# Nanobody variants against methylated-DNA–protein-cysteine methyltransferase

The target is methylated-DNA–protein-cysteine methyltransferase, a DNA repair protein that removes alkyl groups from guanine.

Target sequence: MSIDLSAVSPFRRRVYEALLEVPKGKVTTYKELSRRIDCRSCQAVGQALKCNPFAPDVPCHRVVRASLDIGGFHGHVATDSKDVQRKIALLLEEGVVFVDDNTRVRVSSECLYHF

Starting nanobody: EVQLVESGGGLVQPGGSLTLSCAASGSDVSNFFLAWYRQAPGKKRELVAGIAPDGFAGYMDSVKGRFTISRDNAKNSVYLQMNSLRAEDTAVYYCAARDFSRSPAGYIYWGQGTLVTVSS

Predicted starting complex, target first:
Amino acid sequence: MSIDLSAVSPFRRRVYEALLEVPKGKVTTYKELSRRIDCRSCQAVGQALKCNPFAPDVPCHRVVRASLDIGGFHGHVATDSKDVQRKIALLLEEGVVFVDDNTRVRVSSECLYHF
Amino acid sequence: EVQLVESGGGLVQPGGSLTLSCAASGSDVSNFFLAWYRQAPGKKRELVAGIAPDGFAGYMDSVKGRFTISRDNAKNSVYLQMNSLRAEDTAVYYCAARDFSRSPAGYIYWGQGTLVTVSS
């Protein structure tokens, strides 16, 4: 994948480079990604992913919460509803397996990528 | 509340086709994530295909190229065209609708299911 990261901050570069390790059909979490790059701020990682100008080639859609839930990233239902719905369809297309209960959409733990 | 009613299931030969329909009532689902799930005996229910309000669709690997999900917001409905059916597609198929405006996790409504049997 030929992505020019020279124009992004050193911090965002570290985030995006680590995220490029996550293959299709797998996901990681904000916590795991933060740990991979030695960052104690999941909020800073989340901001870097929100501002990702290389989506979907840098696969920010492959980052989920530690609970493996898809919905509710930002605690705001209306703010991210289009992004969440698109993310579900995209992850399904990549081969991610979903388990559902009556309250949430969750990625199967078998799809979790560990760095 | 949203009520979902599936139709179109039945017995079909391998290589055959079926169209599943799901009509929603009670509320407009044009802004919901609409999906088809299936559950074979002894298996967990799995997401087969999903379609976002803008029409972006995704499919599980085993049905890609054979199944097509579509939505008709004017009829408050979602469809699953199933072609080149195989024995492993035998399952109860469930229509589902997720309303992310009510809950960050997406409040879900389920249909009652329609049986698809693929057998020679």

The target site centres on a helix from Ser81 to Glu94, flanked by loops around Gly72 and from Phe98 to Val105. Numbering is sequential along each chain and follows no antibody scheme. Every structure and effect on binding here comes from computation, not experiment. Each design is made from the best so far, called the baseline, and all swaps are in the binder.

## 1. Phe100→Tyr + Ser101→Met

Phe100→Tyr + Ser101→Met is predicted to be strongly affinity-lowering. In the baseline, CDR3 Phe100 rests against target Ser81, Val84, Gln85 and Ile88, while its neighbour Ser101 makes no lasting contact. Tyrosine's hydroxyl may suit this partly hydrophobic patch poorly, but the design cannot be placed reliably on the target, and neither swap is isolated.

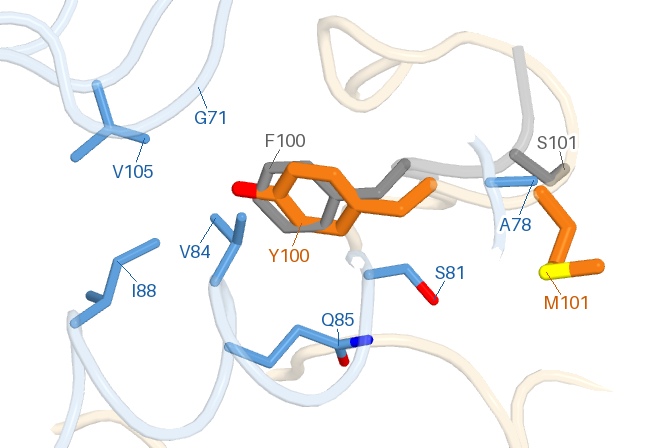
Phe100→Tyr + Ser101→Met near target Val84, Gln85 and Ile88, with old side chains gray, new ones orange and target residues blue. These views use one predicted model apiece and draw its polar contacts as dashes; the discussion ignores those that don't recur across predictions.

## 2. Phe33→Tyr + Phe100→Tyr

With Phe33→Tyr + Phe100→Tyr, the nanobody is expected to bind far worse. CDR1 Phe33 lies against target Gln85 and Ile88, and its backbone hydrogen-bonds to that glutamine. The new binding geometry is uncertain. Both original rings meet target Ile88, so the cost of burying added hydroxyls is a plausible cause.

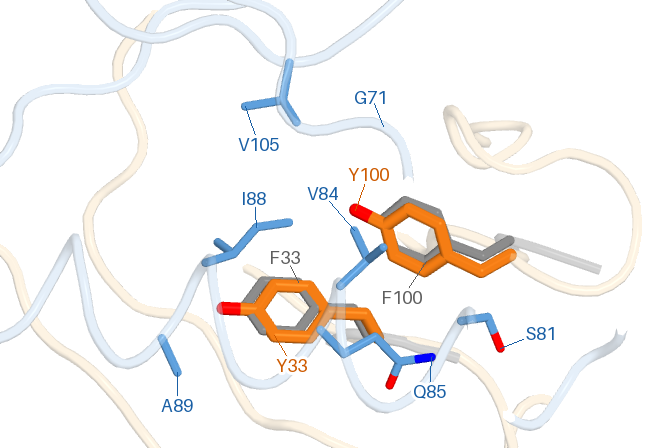
Phe33→Tyr + Phe100→Tyr beside target Val84, Gln85 and Ile88.

## 3. Phe56→Glu + Pro104→Leu

For Phe56→Glu + Pro104→Leu, predicted affinity is sharply down. CDR2 Phe56 covers target Arg86, Ala89 and Leu90, and CDR3 Pro104 shares a backbone hydrogen bond with target Gly72. No dependable complex emerges. Glutamate may forfeit hydrophobic contact, while losing proline may loosen the loop.

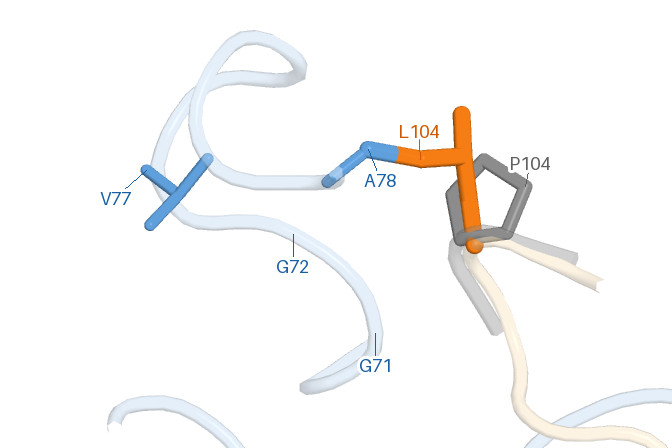
Pro104→Leu near target Gly71, Gly72, Val77 and Ala78.

## 4. Ala52→Leu

Modelling estimates that Ala52→Leu greatly diminishes binding. CDR2 Ala52 sits against target Gln85. The leucine's contacts are unresolved, but this lone swap suggests there is little room beside the helix.

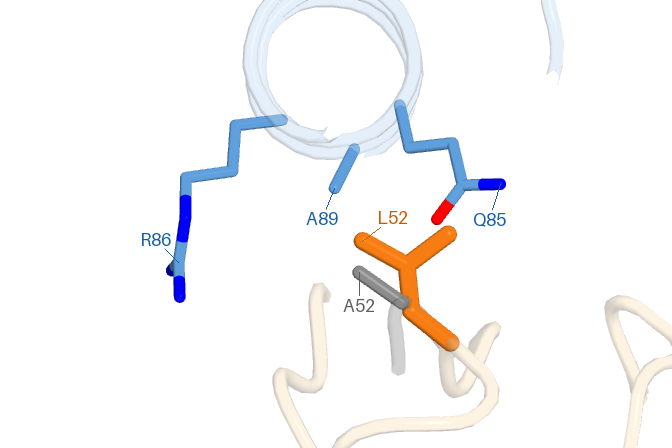
Ala52→Leu beside target Gln85, Arg86 and Ala89.

## 5. Gly50→Ser + Tyr59→Asn

Here Gly50→Ser + Tyr59→Asn is evaluated, and the prediction is a looser binder than the baseline. In CDR2, Gly50 grazes target Ala89 and Leu92, and the Tyr59 backbone hydrogen-bonds to target Glu93. The design has no trustworthy placement. Asparagine could in principle keep a backbone bond, so crowding by serine or a changed loop shape may be responsible.

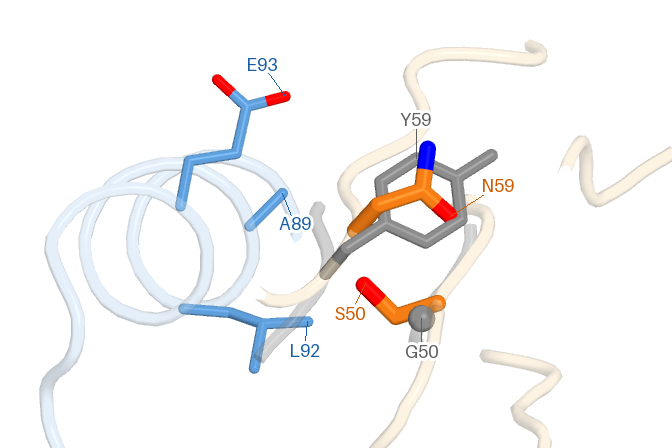
Gly50→Ser + Tyr59→Asn near target Ala89, Leu92 and Glu93.

## 6. Arg98→Lys + Phe100→Leu

If Arg98→Lys + Phe100→Leu is tested, it is expected to fall far behind the baseline. CDR3 Arg98 forms a salt bridge with target Asp100 and touches target Val105. Lysine keeps the charge with less reach, and leucine keeps hydrophobicity without the broad ring facing the helix. Either could matter, as the new interface is undetermined.

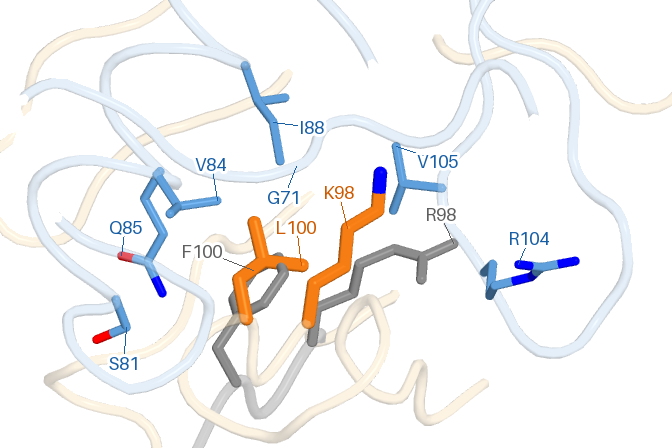
Arg98→Lys + Phe100→Leu near target Val84, Ile88 and Val105.

## 7. Tyr59→Phe + Arg98→Ile

Tyr59→Phe + Arg98→Ile is predicted to be affinity-enhancing, and both swaps enter the baseline. Binder Phe59 keeps the backbone bond to target Glu93. Binder Ile98 gives up the salt bridge but stays against target Val105, a natural hydrophobic partner.

Framework Arg45 and Leu47 gain backbone-to-backbone bonds with target Asp100 and Phe98, respectively. Binder Ile108 gains contact with target Thr103, while binder Ala52 eases off target Gln85. Closer seating against the target loop may outweigh the lost charge pair, though neither swap can be credited alone.

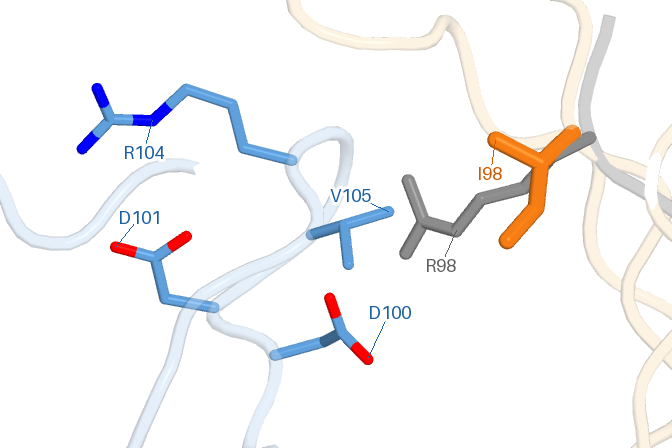
Arg98→Ile near target Asp100, Arg104 and Val105.

## 8. Phe100→Asn + Ile108→Leu

With Phe100→Asn + Ile108→Leu, the nanobody is expected to bind worse. Binder Asn100 reaches only target Ser81, abandoning Val84, Gln85 and Ile88. Further along CDR3, Leu108 keeps target Thr103 and Arg104, adds a backbone bond to the former and loses target Val105. The backbone bond to target Gln85 shifts from binder Phe33 to Asn31. Lost hydrophobic coverage probably outweighs the gains.

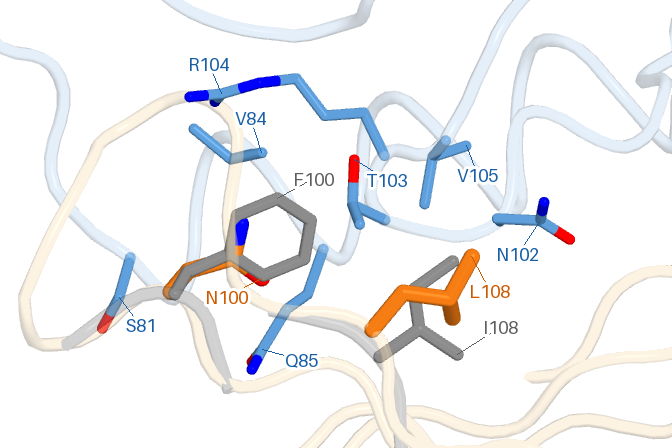
Phe100→Asn + Ile108→Leu near target Ser81, Val84, Thr103 and Arg104.

## 9. Phe100→Asn + Ile108→Glu

For Phe100→Asn + Ile108→Glu, computed affinity is steeply down, and no reliable arrangement is found. This differs from design 8 only at binder position 108. The larger drop suggests that the surface formed by target Thr103, Arg104 and Val105 prefers a hydrophobic partner to an acid, despite the arginine.

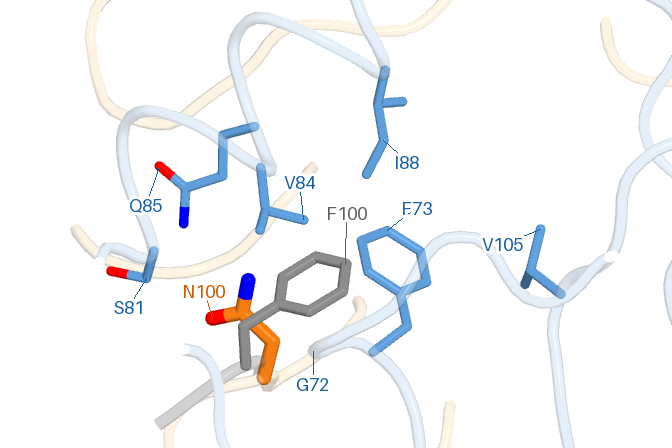
Phe100→Asn near target Ser81, Val84, Gln85 and Ile88.

## 10. Phe56→Asn

Modelling estimates that Phe56→Asn diminishes binding. Where the ring spans target Arg86, Ala89 and Leu90, asparagine only brushes Ala89. Binder Phe59 also loses its bond to target Glu93, although binder Ala105 gains contact with target Arg104. A small polar side chain apparently cannot cover this stretch of helix.

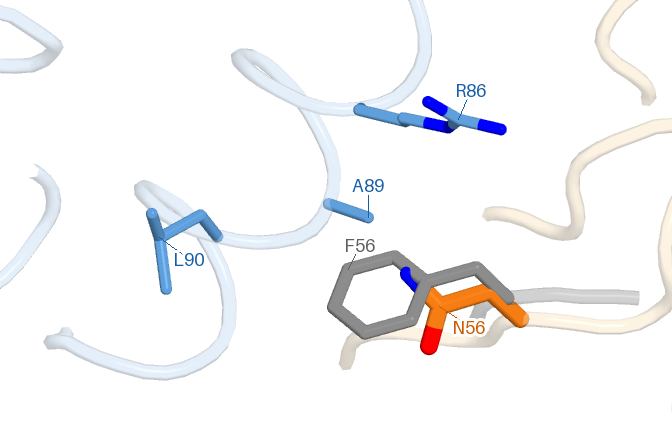
Phe56→Asn beside target Arg86, Ala89 and Leu90.

## 11. Gly58→Arg + Phe59→Ile

Here Gly58→Arg + Phe59→Ile is evaluated, and the prediction is a much looser binder than the baseline. CDR2 Gly58 skims target Ala89, Leu92 and Glu93, next to the backbone bond made by binder Phe59. Arginine may crowd this approach, or isoleucine may distort the backbone. The modelled complex is too uncertain to decide.

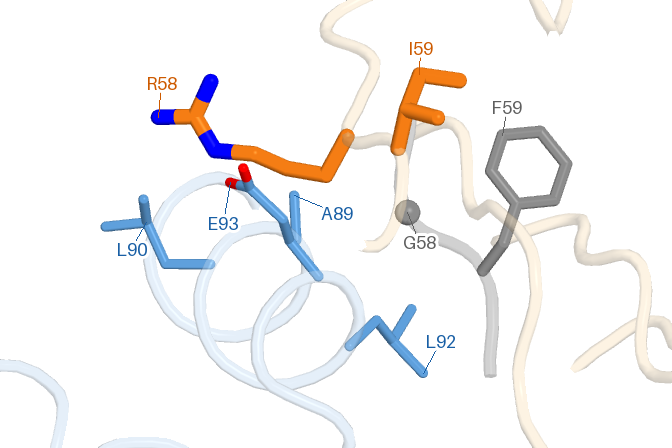
Gly58→Arg + Phe59→Ile near target Ala89, Leu92 and Glu93.

## 12. Phe33→Asn + Gly58→Leu

If Phe33→Asn + Gly58→Leu is tested, it is expected to trail the baseline by a wide margin. One swap removes the ring against target Gln85 and Ile88, and the other adds bulk close to the helix. Both are plausible liabilities, but there is no credible bound structure to confirm either.

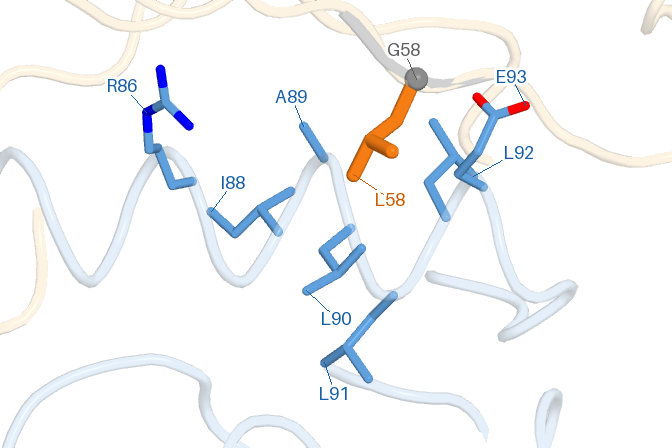
Gly58→Leu, laid onto the baseline's pose, near target Ala89, Leu92 and Glu93.

## 13. Ala52→Tyr + Ile98→Val

Ala52→Tyr + Ile98→Val is predicted to be strongly affinity-lowering. Binder Ala52 now only lightly meets target Gln85, and binder Ile98 leans on target Val105. The new contacts are unclear. Crowding by tyrosine would agree with design 4, though the shorter valine may also contribute.

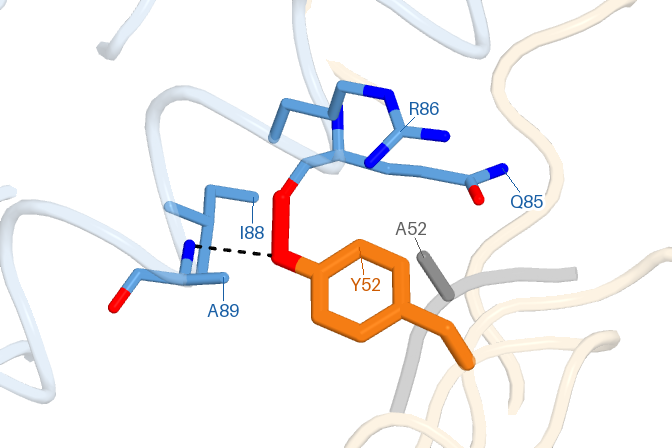
Ala52→Tyr beside target Gln85, Arg86, Ile88 and Ala89.

## 14. Phe32→Val + Phe59→Leu

With Phe32→Val + Phe59→Leu, the nanobody is expected to bind better, and both swaps are carried forward. CDR1 position 32 makes only glancing contact with target Gln85 before and after, and binder Leu59 retains the backbone bond to target Glu93. Framework Trp110 loses a hydrogen bond to the backbone of target Asn102. These contacts do not explain the gain.

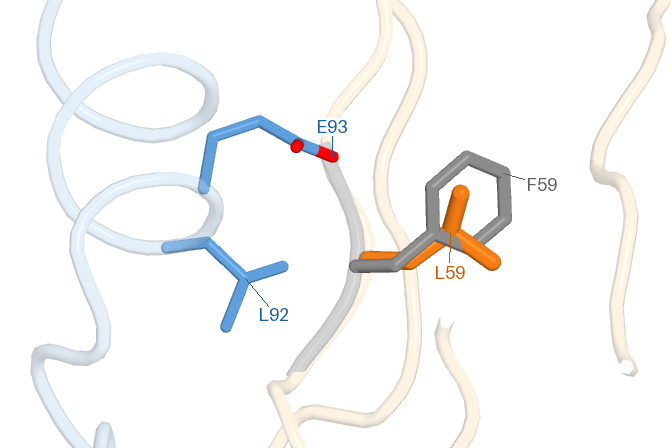
Phe59→Leu near target Leu92 and Glu93.

## 15. Pro53→Asp

For Pro53→Asp, predicted affinity is up, and the swap joins the baseline. CDR2 Pro53 simply rests on target Gln85. Aspartate keeps that contact, adds a backbone hydrogen bond to it and forms a salt bridge with target Lys82. The benefit plausibly comes from the matching charge and from a backbone NH, which proline lacks.

Binder Asn31 and Ala52 also engage target Gln85 as binder Phe100 releases it, and binder Pro104 reaches target Ala78.

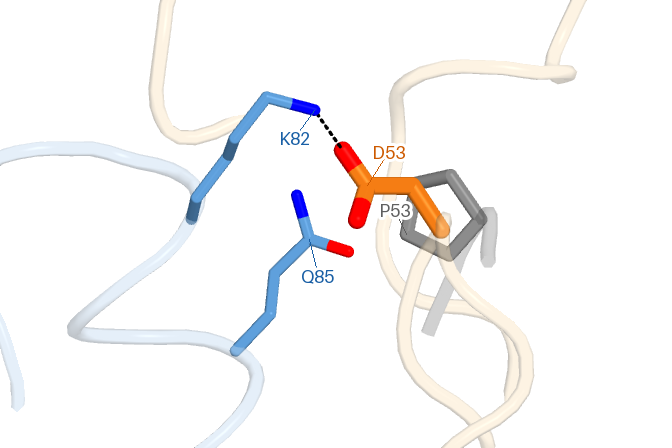
Pro53→Asp beside target Lys82 and Gln85.

## 16. Gly58→Gln

Modelling estimates that Gly58→Gln greatly diminishes binding. Glutamine makes fuller contact than glycine with target Ala89, Leu92 and Glu93. However, binder Asn31 and Phe33 lose their backbone bonds to target Gln85, as does binder Leu59 to target Glu93. The side chain probably props the binder away from the helix, which would also fit the arginine and leucine designs at this position.

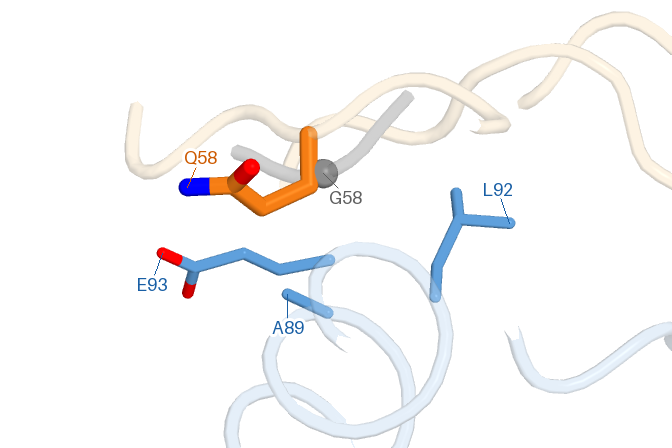
Gly58→Gln beside target Ala89, Leu92 and Glu93.

## The best design

Design 15 is the best overall and is predicted to bind far better than the start. It carries Phe32→Val + Pro53→Asp + Tyr59→Leu + Arg98→Ile.

Final sequence: EVQLVESGGGLVQPGGSLTLSCAASGSDVSNVFLAWYRQAPGKKRELVAGIADDGFAGLMDSVKGRFTISRDNAKNSVYLQMNSLRAEDTAVYYCAAIDFSRSPAGYIYWGQGTLVTVSS

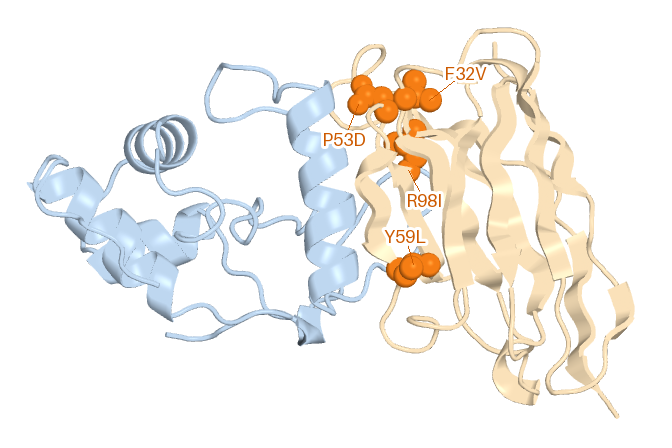
The final complex, with the target pale blue, the binder pale orange and side chains that differ from the start as orange spheres.

## What this target wants

The predictions favor hydrophobic cover along the target helix, supplied by phenylalanines at binder positions 33, 56 and 100. Around them, binder Asp53, Asp54 and Lys64 pair with target Lys82, Arg86 and Glu93, respectively, while the binder backbone hydrogen-bonds to target Gly72, Gln85 and Glu93. Binder position 59 bonds through its backbone and accepts phenylalanine or leucine.

Against the target loop beyond the helix, the favored design places aliphatic side chains at binder positions 98 and 108, supported by framework Arg45, Leu47 and Trp110.

The predictions also favor keeping binder Ala52 and Gly58 small, and more tentatively Gly50. They argue against an acid at binder position 108 and against shrinking the three phenylalanines or making them polar, although only position 56 among these is tested alone. Added contact appears to be a poor trade when it costs the backbone bonds to the helix.